The target is the probable cytosolic iron-sulfur protein assembly protein CIAO1.

Target sequence: MKDSLVLQSRVPAHPDSRCWFLAWNPSGTLLASCGGDRKIRIWGTEGDSWICKSVLSEGHQRTVRKVAWSPCGNYLASASFDATTCIWKKNQDDFECVTTLEGHENEVKSVAWAPSGNLLATCSRDKSVWVWEVDEEDEYECVSVLSSHTQDVKHVVWHPSQELLASASYDDTVKLYQEEGDDWVCCATLEGHESTVWSIAFDPSGQRLASCSDDRTVRIWRQYLPGNEQGVACSGSDPSWKCICTLSGFHTRTIYDVAWCQLTGALATACGDDAIRVFEEDPGSDPQQPTFSLTAHLRQAHSQDVNCVAWNPKEPGLLASCSDDGEVAFWEYHQPAGL

Starting minibinder sequence: MPEFKNIEEIKEYAKKLEELENGQNLEGKLKLLKLYSEVLEYLGESDDVDKLWAKWHNETEDIAKAKGEEPAKAYAIGSINGFKKMIKEKLAEQ

Here is the predicted structure of the unmutated complex.
């Protein structure tokens, strides 16, 4: 079998510390990395090489756990263990922290922009998810504090086209939130994982959600609307979510991240066994019980835990990864023949 | 995960956890390890605490699969004692 995942380059992004997370800007031309050295680095190409274009080092007093680009690409949000979220305004290669969001009572674990760019979500070890509204003057206001989780909240992500928010938690659940009138409410709790849910990702359609866990599985969940032809019961007017596939037996340690490629539908995982894996949905499988095949398994992708995998939003097959070893690696994924 | 108003509540919780240690099988020891790790997370530990439970849990399960329940239980007991020492040191700094 041909190698499906090929190393293009590595950079020492956060030496002597963990690199926790990666985010591609919407145009796919820049990658932001963050980590335990309290810095954010911006990577871009110059010729055939990935180079550091900028270092954002004066916004946070502790580890930067996650970063997220605004949909327009002009802002970067950073979530830190110092209980704050910084908003950085991009001006060419320069970034300036223009706002620091406060209010969480403990470490901020994740941050995500809604597709409109008008809403931002943050989540924290304080067990809460906050929704922030951004006005026309770039001023931020907390419009909801959601306290549905009973433990640390690890990740937030928005539906790709709707104002539907998802969160993953140390309480072994995924929760979904939507606006009802002027309030945000928890509209679903996805149970099934047997330990911490570290990350979640929507598929390109937004009808399915992947979650990954300390229980060494990936679960695939599907949305069913009220009155659906499949006969799945719904409570009132809220959609139901049902686990339709569990990927078991592939991972030997915690799965820290899952990424669903918005261009190809490939599913990548970052694991504490130092490996990157890619899965493809089997053609012709039952949509109510889909099957996925392992199409790449790169042992020793990094020398320590892989913390994040991120598909480039514009270049099919371009994948970035980062690790406790402080490195960022860039990979080219080649879909195996016969899929 | 408990919420604490002050250091005395943390100390009392840790004392309650110690009372639960006796007579526990492997599953019970792993649950106690998780509870002790939550106390360390509350005390504001480094990046290592964010993964602390996951790595020790994975290692304990690997030992159980490879060597059986008694060696895994011994590893879990050692891990619990290590966490208790870290908690004691953090509380003494206050």

All structures and outcomes here come from computer prediction rather than measurement, and real binding may differ.

Problem: The starting binder is the first working design. In its helix 3, D47 hydrogen-bonds to target R18, W20 and T63, H57 hydrogen-bonds to target D214, and E59 pairs with target R253. What does D47N/H57G/E59K do?

Solution: The predicted effect is strongly negative, and the mutant cannot be placed reliably on the target. Lost acids or a helix-loosening glycine could be responsible.

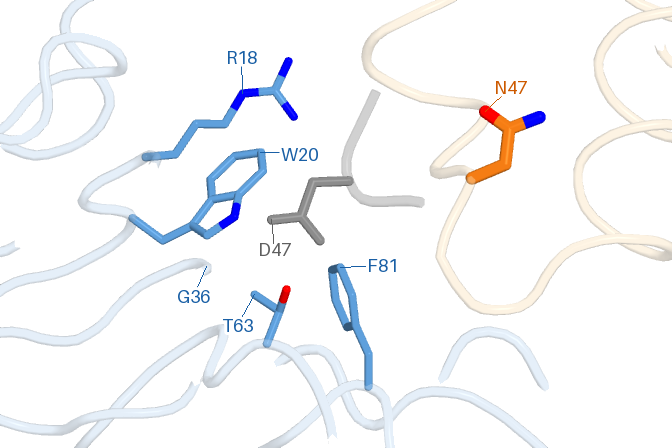
Binder edit D47N near target R18, W20 and T63, with the old side chain gray, the new one orange and target residues blue. The close-ups each come from a single predicted structure, whose polar contacts are dashed; the text counts only contacts that most of the models share.

Problem: Binder A54 grazes target W198, D214, T254 and Y256, while K55 and E59 form salt bridges with target D305 and R253. How does A54Y/K55E/E59Y fare?

Solution: It is predicted to be neutral and is not kept. Y54 lies against target T196, W198 and D214 and hydrogen-bonds to T196, perhaps making up for the lost salt bridges.

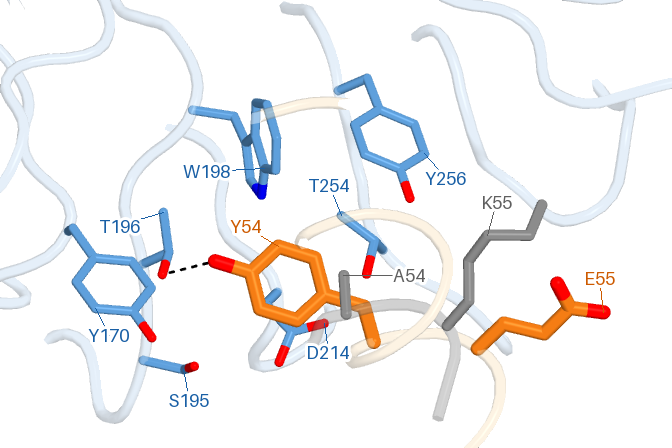
Binder edits A54Y/K55E with target T196, W198 and D214.

Problem: E3, in the binder's N-terminal loop, only brushes target K127. What follows from E3R?

Solution: Little change is computed, so E3 stays. R3 hydrogen-bonds to the backbone of target E105, but this peripheral contact seems to matter little.

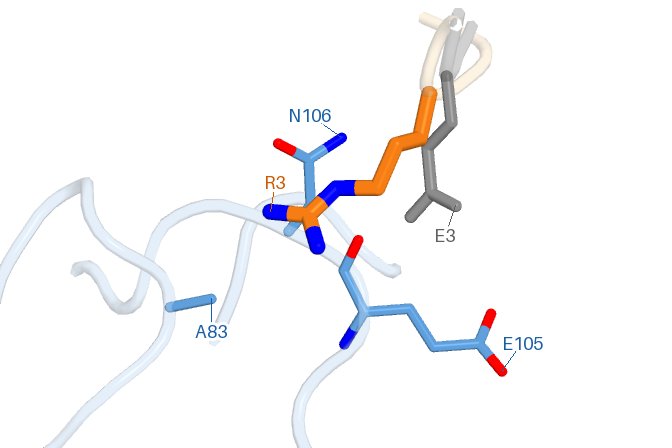
Binder edit E3R near target E105 and N106.

Problem: Binder N58 hydrogen-bonds to target R216 and T254, D47 to target R18, W20 and T63, and E59 pairs with target R253. What about D47L/N58Q/E59K?

Solution: The mutant is computed to be highly unfavorable, with no trustworthy binding position. Removing acids from a face that meets arginines is a plausible cause, though no edit is isolated.

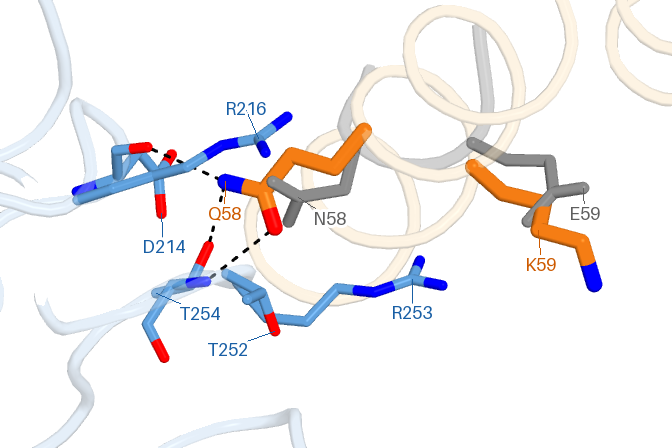
Binder edits N58Q/E59K beside target R216, R253 and T254.

Problem: Further along helix 3, binder E61 pairs with target R216, and D62 with target R216 and R253. A54 makes only light contact. How does A54L/E61A/D62N compare?

Solution: It is predicted to be severely deleterious, and its placement is uncertain. The target's arginines probably need these acidic partners, although the leucine may share the blame.

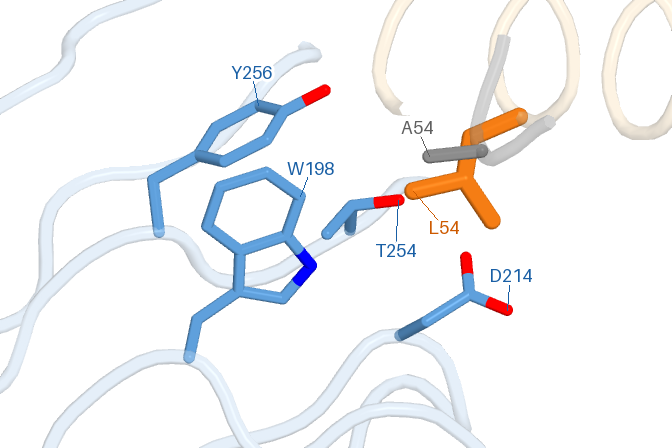
Binder edit A54L among target W198, D214, T254 and Y256.

Problem: Binder K51 lies against target W20 and Y256, forms salt bridges with target D305 and D324, and hydrogen-bonds to target N307. What is the effect of K51F?

Solution: The predicted effect is sharply negative, leaving no dependable model of the complex. Phenylalanine might suit the aromatic neighbors, but it cannot replace the lysine's charge or hydrogen bonding.

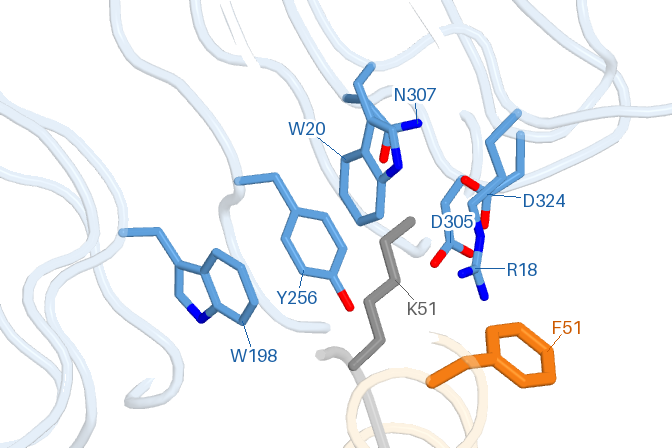
Binder edit K51F with target W20, Y256, D305 and D324.

Problem: Binder E3 sits near target K127, D47 bonds to target R18, W20 and T63, and K51 pairs with target D305 and D324. What does E3D/D47E/K51N do?

Solution: This mutant is computed to be unfavorable and has no well-defined position. The first two edits preserve charge, so losing the lysine is the likeliest cause, though unproven.

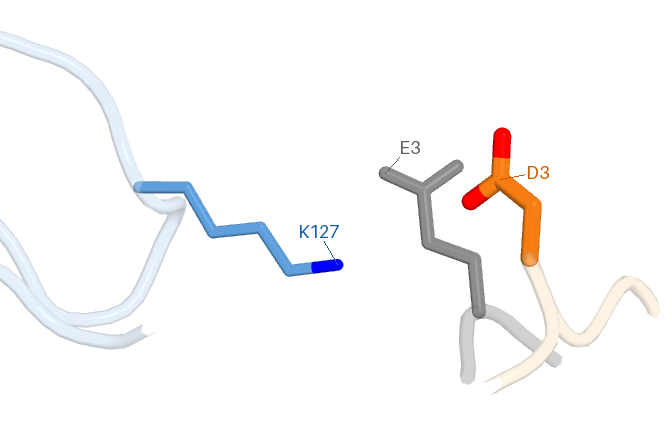
Binder edit E3D near target K127.

Problem: Binder N58 hydrogen-bonds to target R216 and T254 and rests against target R253. How does N58D fare?

Solution: It is predicted to be deleterious. D58 gains a salt bridge with target R216, but binder W53 loses target Y170 and H57 loses its hydrogen bond to target D214. Repulsion from nearby D214 may offset the new pairing.

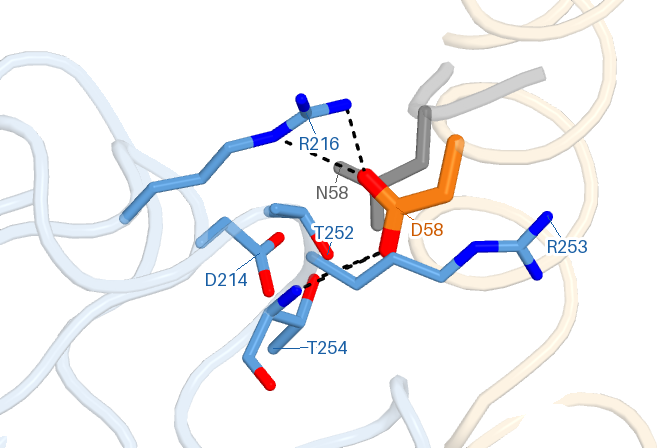
Binder edit N58D beside target D214, R216 and R253.

Problem: In helix 3, binder D50 touches target W20 and W198 and forms salt bridges with target R65, K109 and K154. What comes of D50E?

Solution: The edit is computed to be favorable and enters the working design. E50 keeps those salt bridges, while binder K34, G44 and S46 gain contacts with target Y170, R62 and F81, respectively. The longer acid may let the binder settle more comfortably.

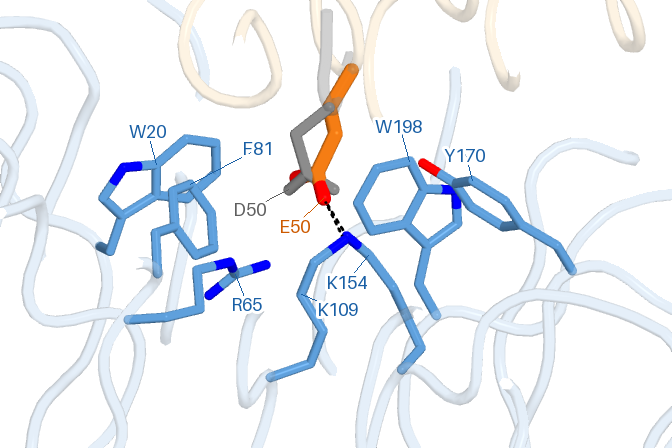
Binder edit D50E with target R65, K109, K154 and W198.

Problem: K34, in the binder's helix 2, leans on target Y170 and hydrogen-bonds to its backbone. What does K34A do?

Solution: The predicted effect is negative. Alanine scarcely reaches target Y170, suggesting that a long side chain here helps anchor helix 2.

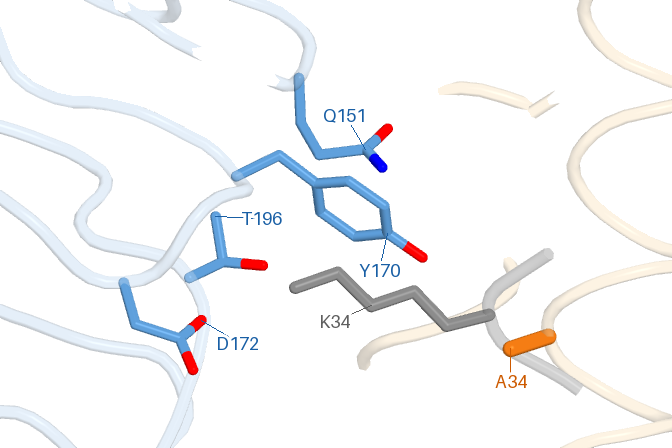
Binder edit K34A beside target Y170.

Problem: Binder K51 still pairs with target D305 and D324, with target R18 alongside. What happens with K51E?

Solution: It is computed to be very unfavorable, and no reliable complex emerges. Repulsion from the target's aspartates probably outweighs any attraction to R18.

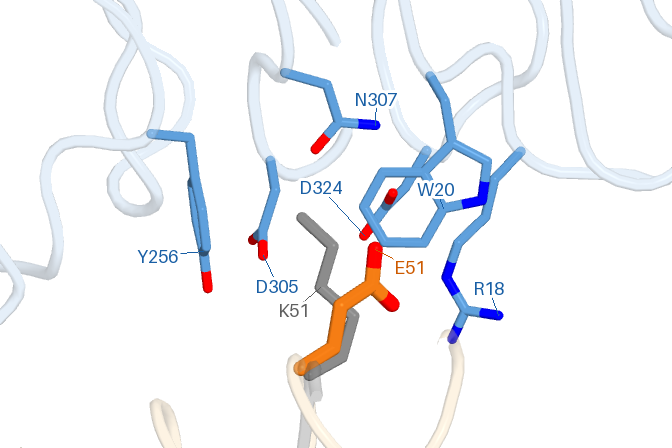
Binder edit K51E among target R18, D305 and D324.

Problem: In helix 2, binder E41 pairs with target R125, hydrogen-bonds to target Y170 and lies close to the like charge of target D152. How does E41R fare?

Solution: E41R is predicted to be strongly beneficial and joins D50E in the working design. R41 forms a salt bridge with target D152, rests on Y170 and hydrogen-bonds to R125 through its own backbone. The binder shifts, and its E3 now pairs with target K127. Turning repulsion from D152 into attraction appears to outweigh the nearby positive charges of target R125 and K154.

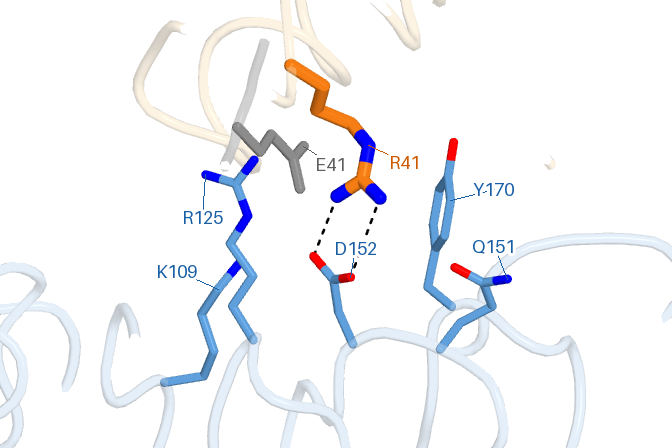
Binder edit E41R with target R125, D152 and Y170.

Problem: In this shifted arrangement, binder D47 pairs with target R65, K109 and K154. Loop residue E45 pairs with target R62, and E38 in helix 2 hydrogen-bonds to target Y170. What about E38M/E45H/D47L?

Solution: The predicted effect is heavily negative. L47 still touches target W20 and F81, but M38 and H45 make only faint contact. The lost salt bridges probably leave the target's basic cluster short of partners, though the edits cannot be separated.

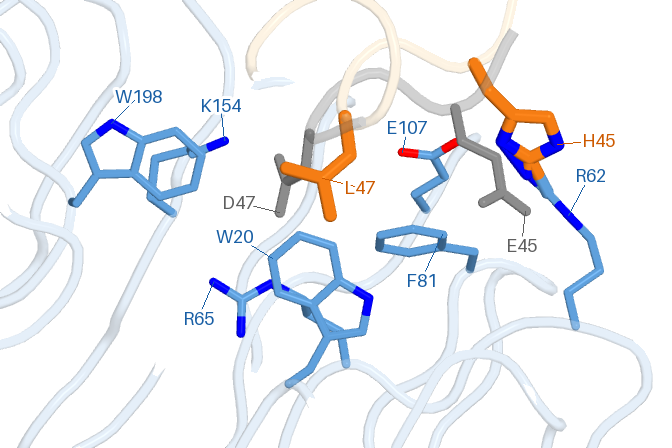
Binder edits E45H/D47L near target R62, R65, F81 and K154.

Problem: Binder K34 hydrogen-bonds to target Y170, R41 pairs with target D152, and K51 with target D305 and D324. What does K34L/R41A/K51E do?

Solution: It is predicted to be highly deleterious, with no convincing placement. K51E was very damaging alone and could account for this, so little is learned about the other edits.

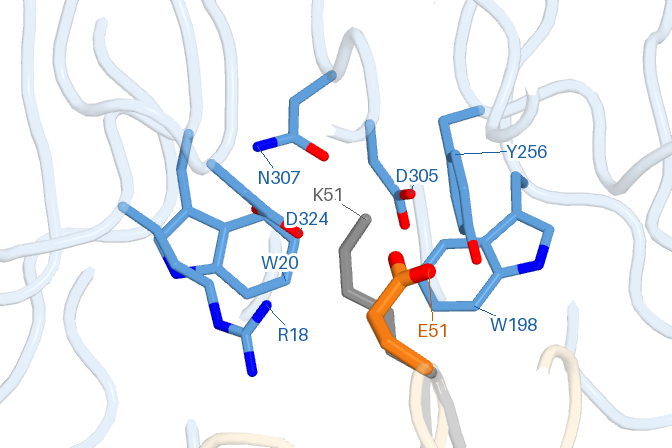
Binder edit K51E with target W20, D305 and D324.

Problem: Binder E19, in helix 1, has no lasting target contact. A54 skims target D214, T254 and Y256, and N58 hydrogen-bonds to target R216 and touches R253. How does E19Q/A54N/N58H compare?

Solution: The mutant is computed to be favorable and becomes the working design. N54 hydrogen-bonds to target Y256 and touches T254, while H58 hydrogen-bonds to target D214 and nestles against R216, R253 and T254. Q19 stays clear of the target, so a fuller polar fit along helix 3 is the likely reason, though no single edit can be credited.

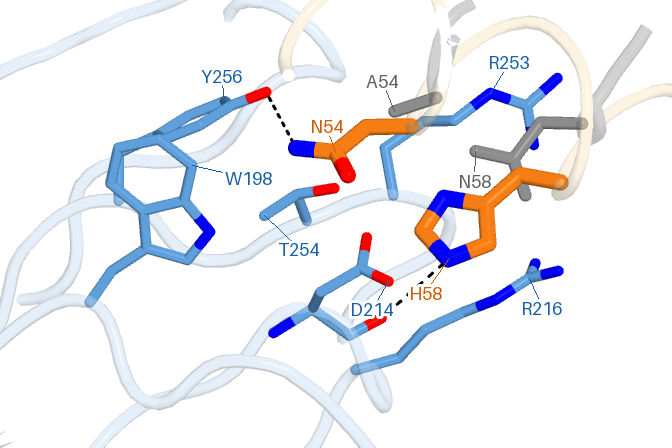
Binder edits A54N/N58H among target D214, R216, T254 and Y256.

Problem: Binder E3 has a salt bridge with target K127. What is the effect of E3Y?

Solution: It is predicted to be neutral and is not adopted. Y3 makes no stable target contact, so that salt bridge appears dispensable.

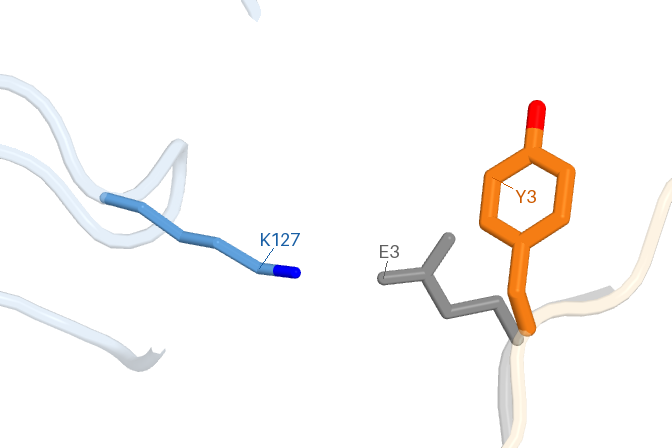
Binder edit E3Y near target K127.

The best design overall carries E19Q/E41R/D50E/A54N/N58H. It is predicted to be much better than the start, with a confidently modelled interface.

Final sequence: MPEFKNIEEIKEYAKKLEQLENGQNLEGKLKLLKLYSEVLRYLGESDDVEKLWNKWHHETEDIAKAKGEEPAKAYAIGSINGFKKMIKEKLAEQ

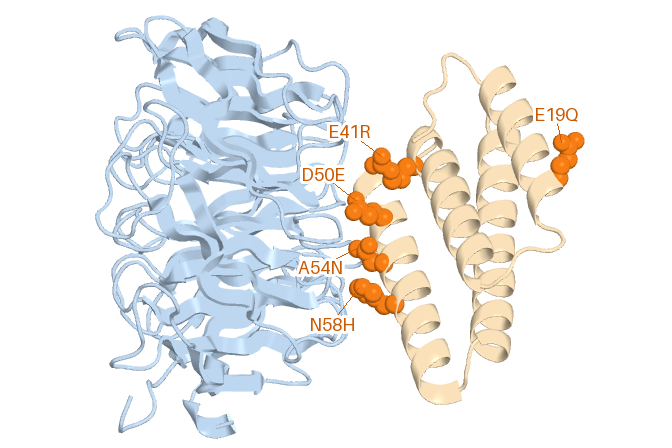
The final complex, with the target pale blue, the binder pale orange and side chains that differ from the start as orange spheres.

Against CIAO1, the predictions favor a binder whose helix 3 matches the target's charges patch by patch. Binder position 51 wants lysine, reaching past target W20 and Y256 to D305 and D324. Acids at binder positions 47 and 50 serve target R65, K109 and K154, with glutamate preferred at 50. Acids at 61 and 62 meet target R216 and R253, though the evidence for them and for D47 comes from combined edits. Asparagine at 54 and histidine at 58, tested together, suit the surface around target D214, T254 and Y256.

In the binder's helix 2, the predictions favor arginine at 41, facing target D152, and the long lysine at 34, reaching target Y170. Binder position 3 is tolerant. They argue against replacing K51, shortening K34 to alanine, placing aspartate at 58 or stripping acids from the face that meets the target's basic residues.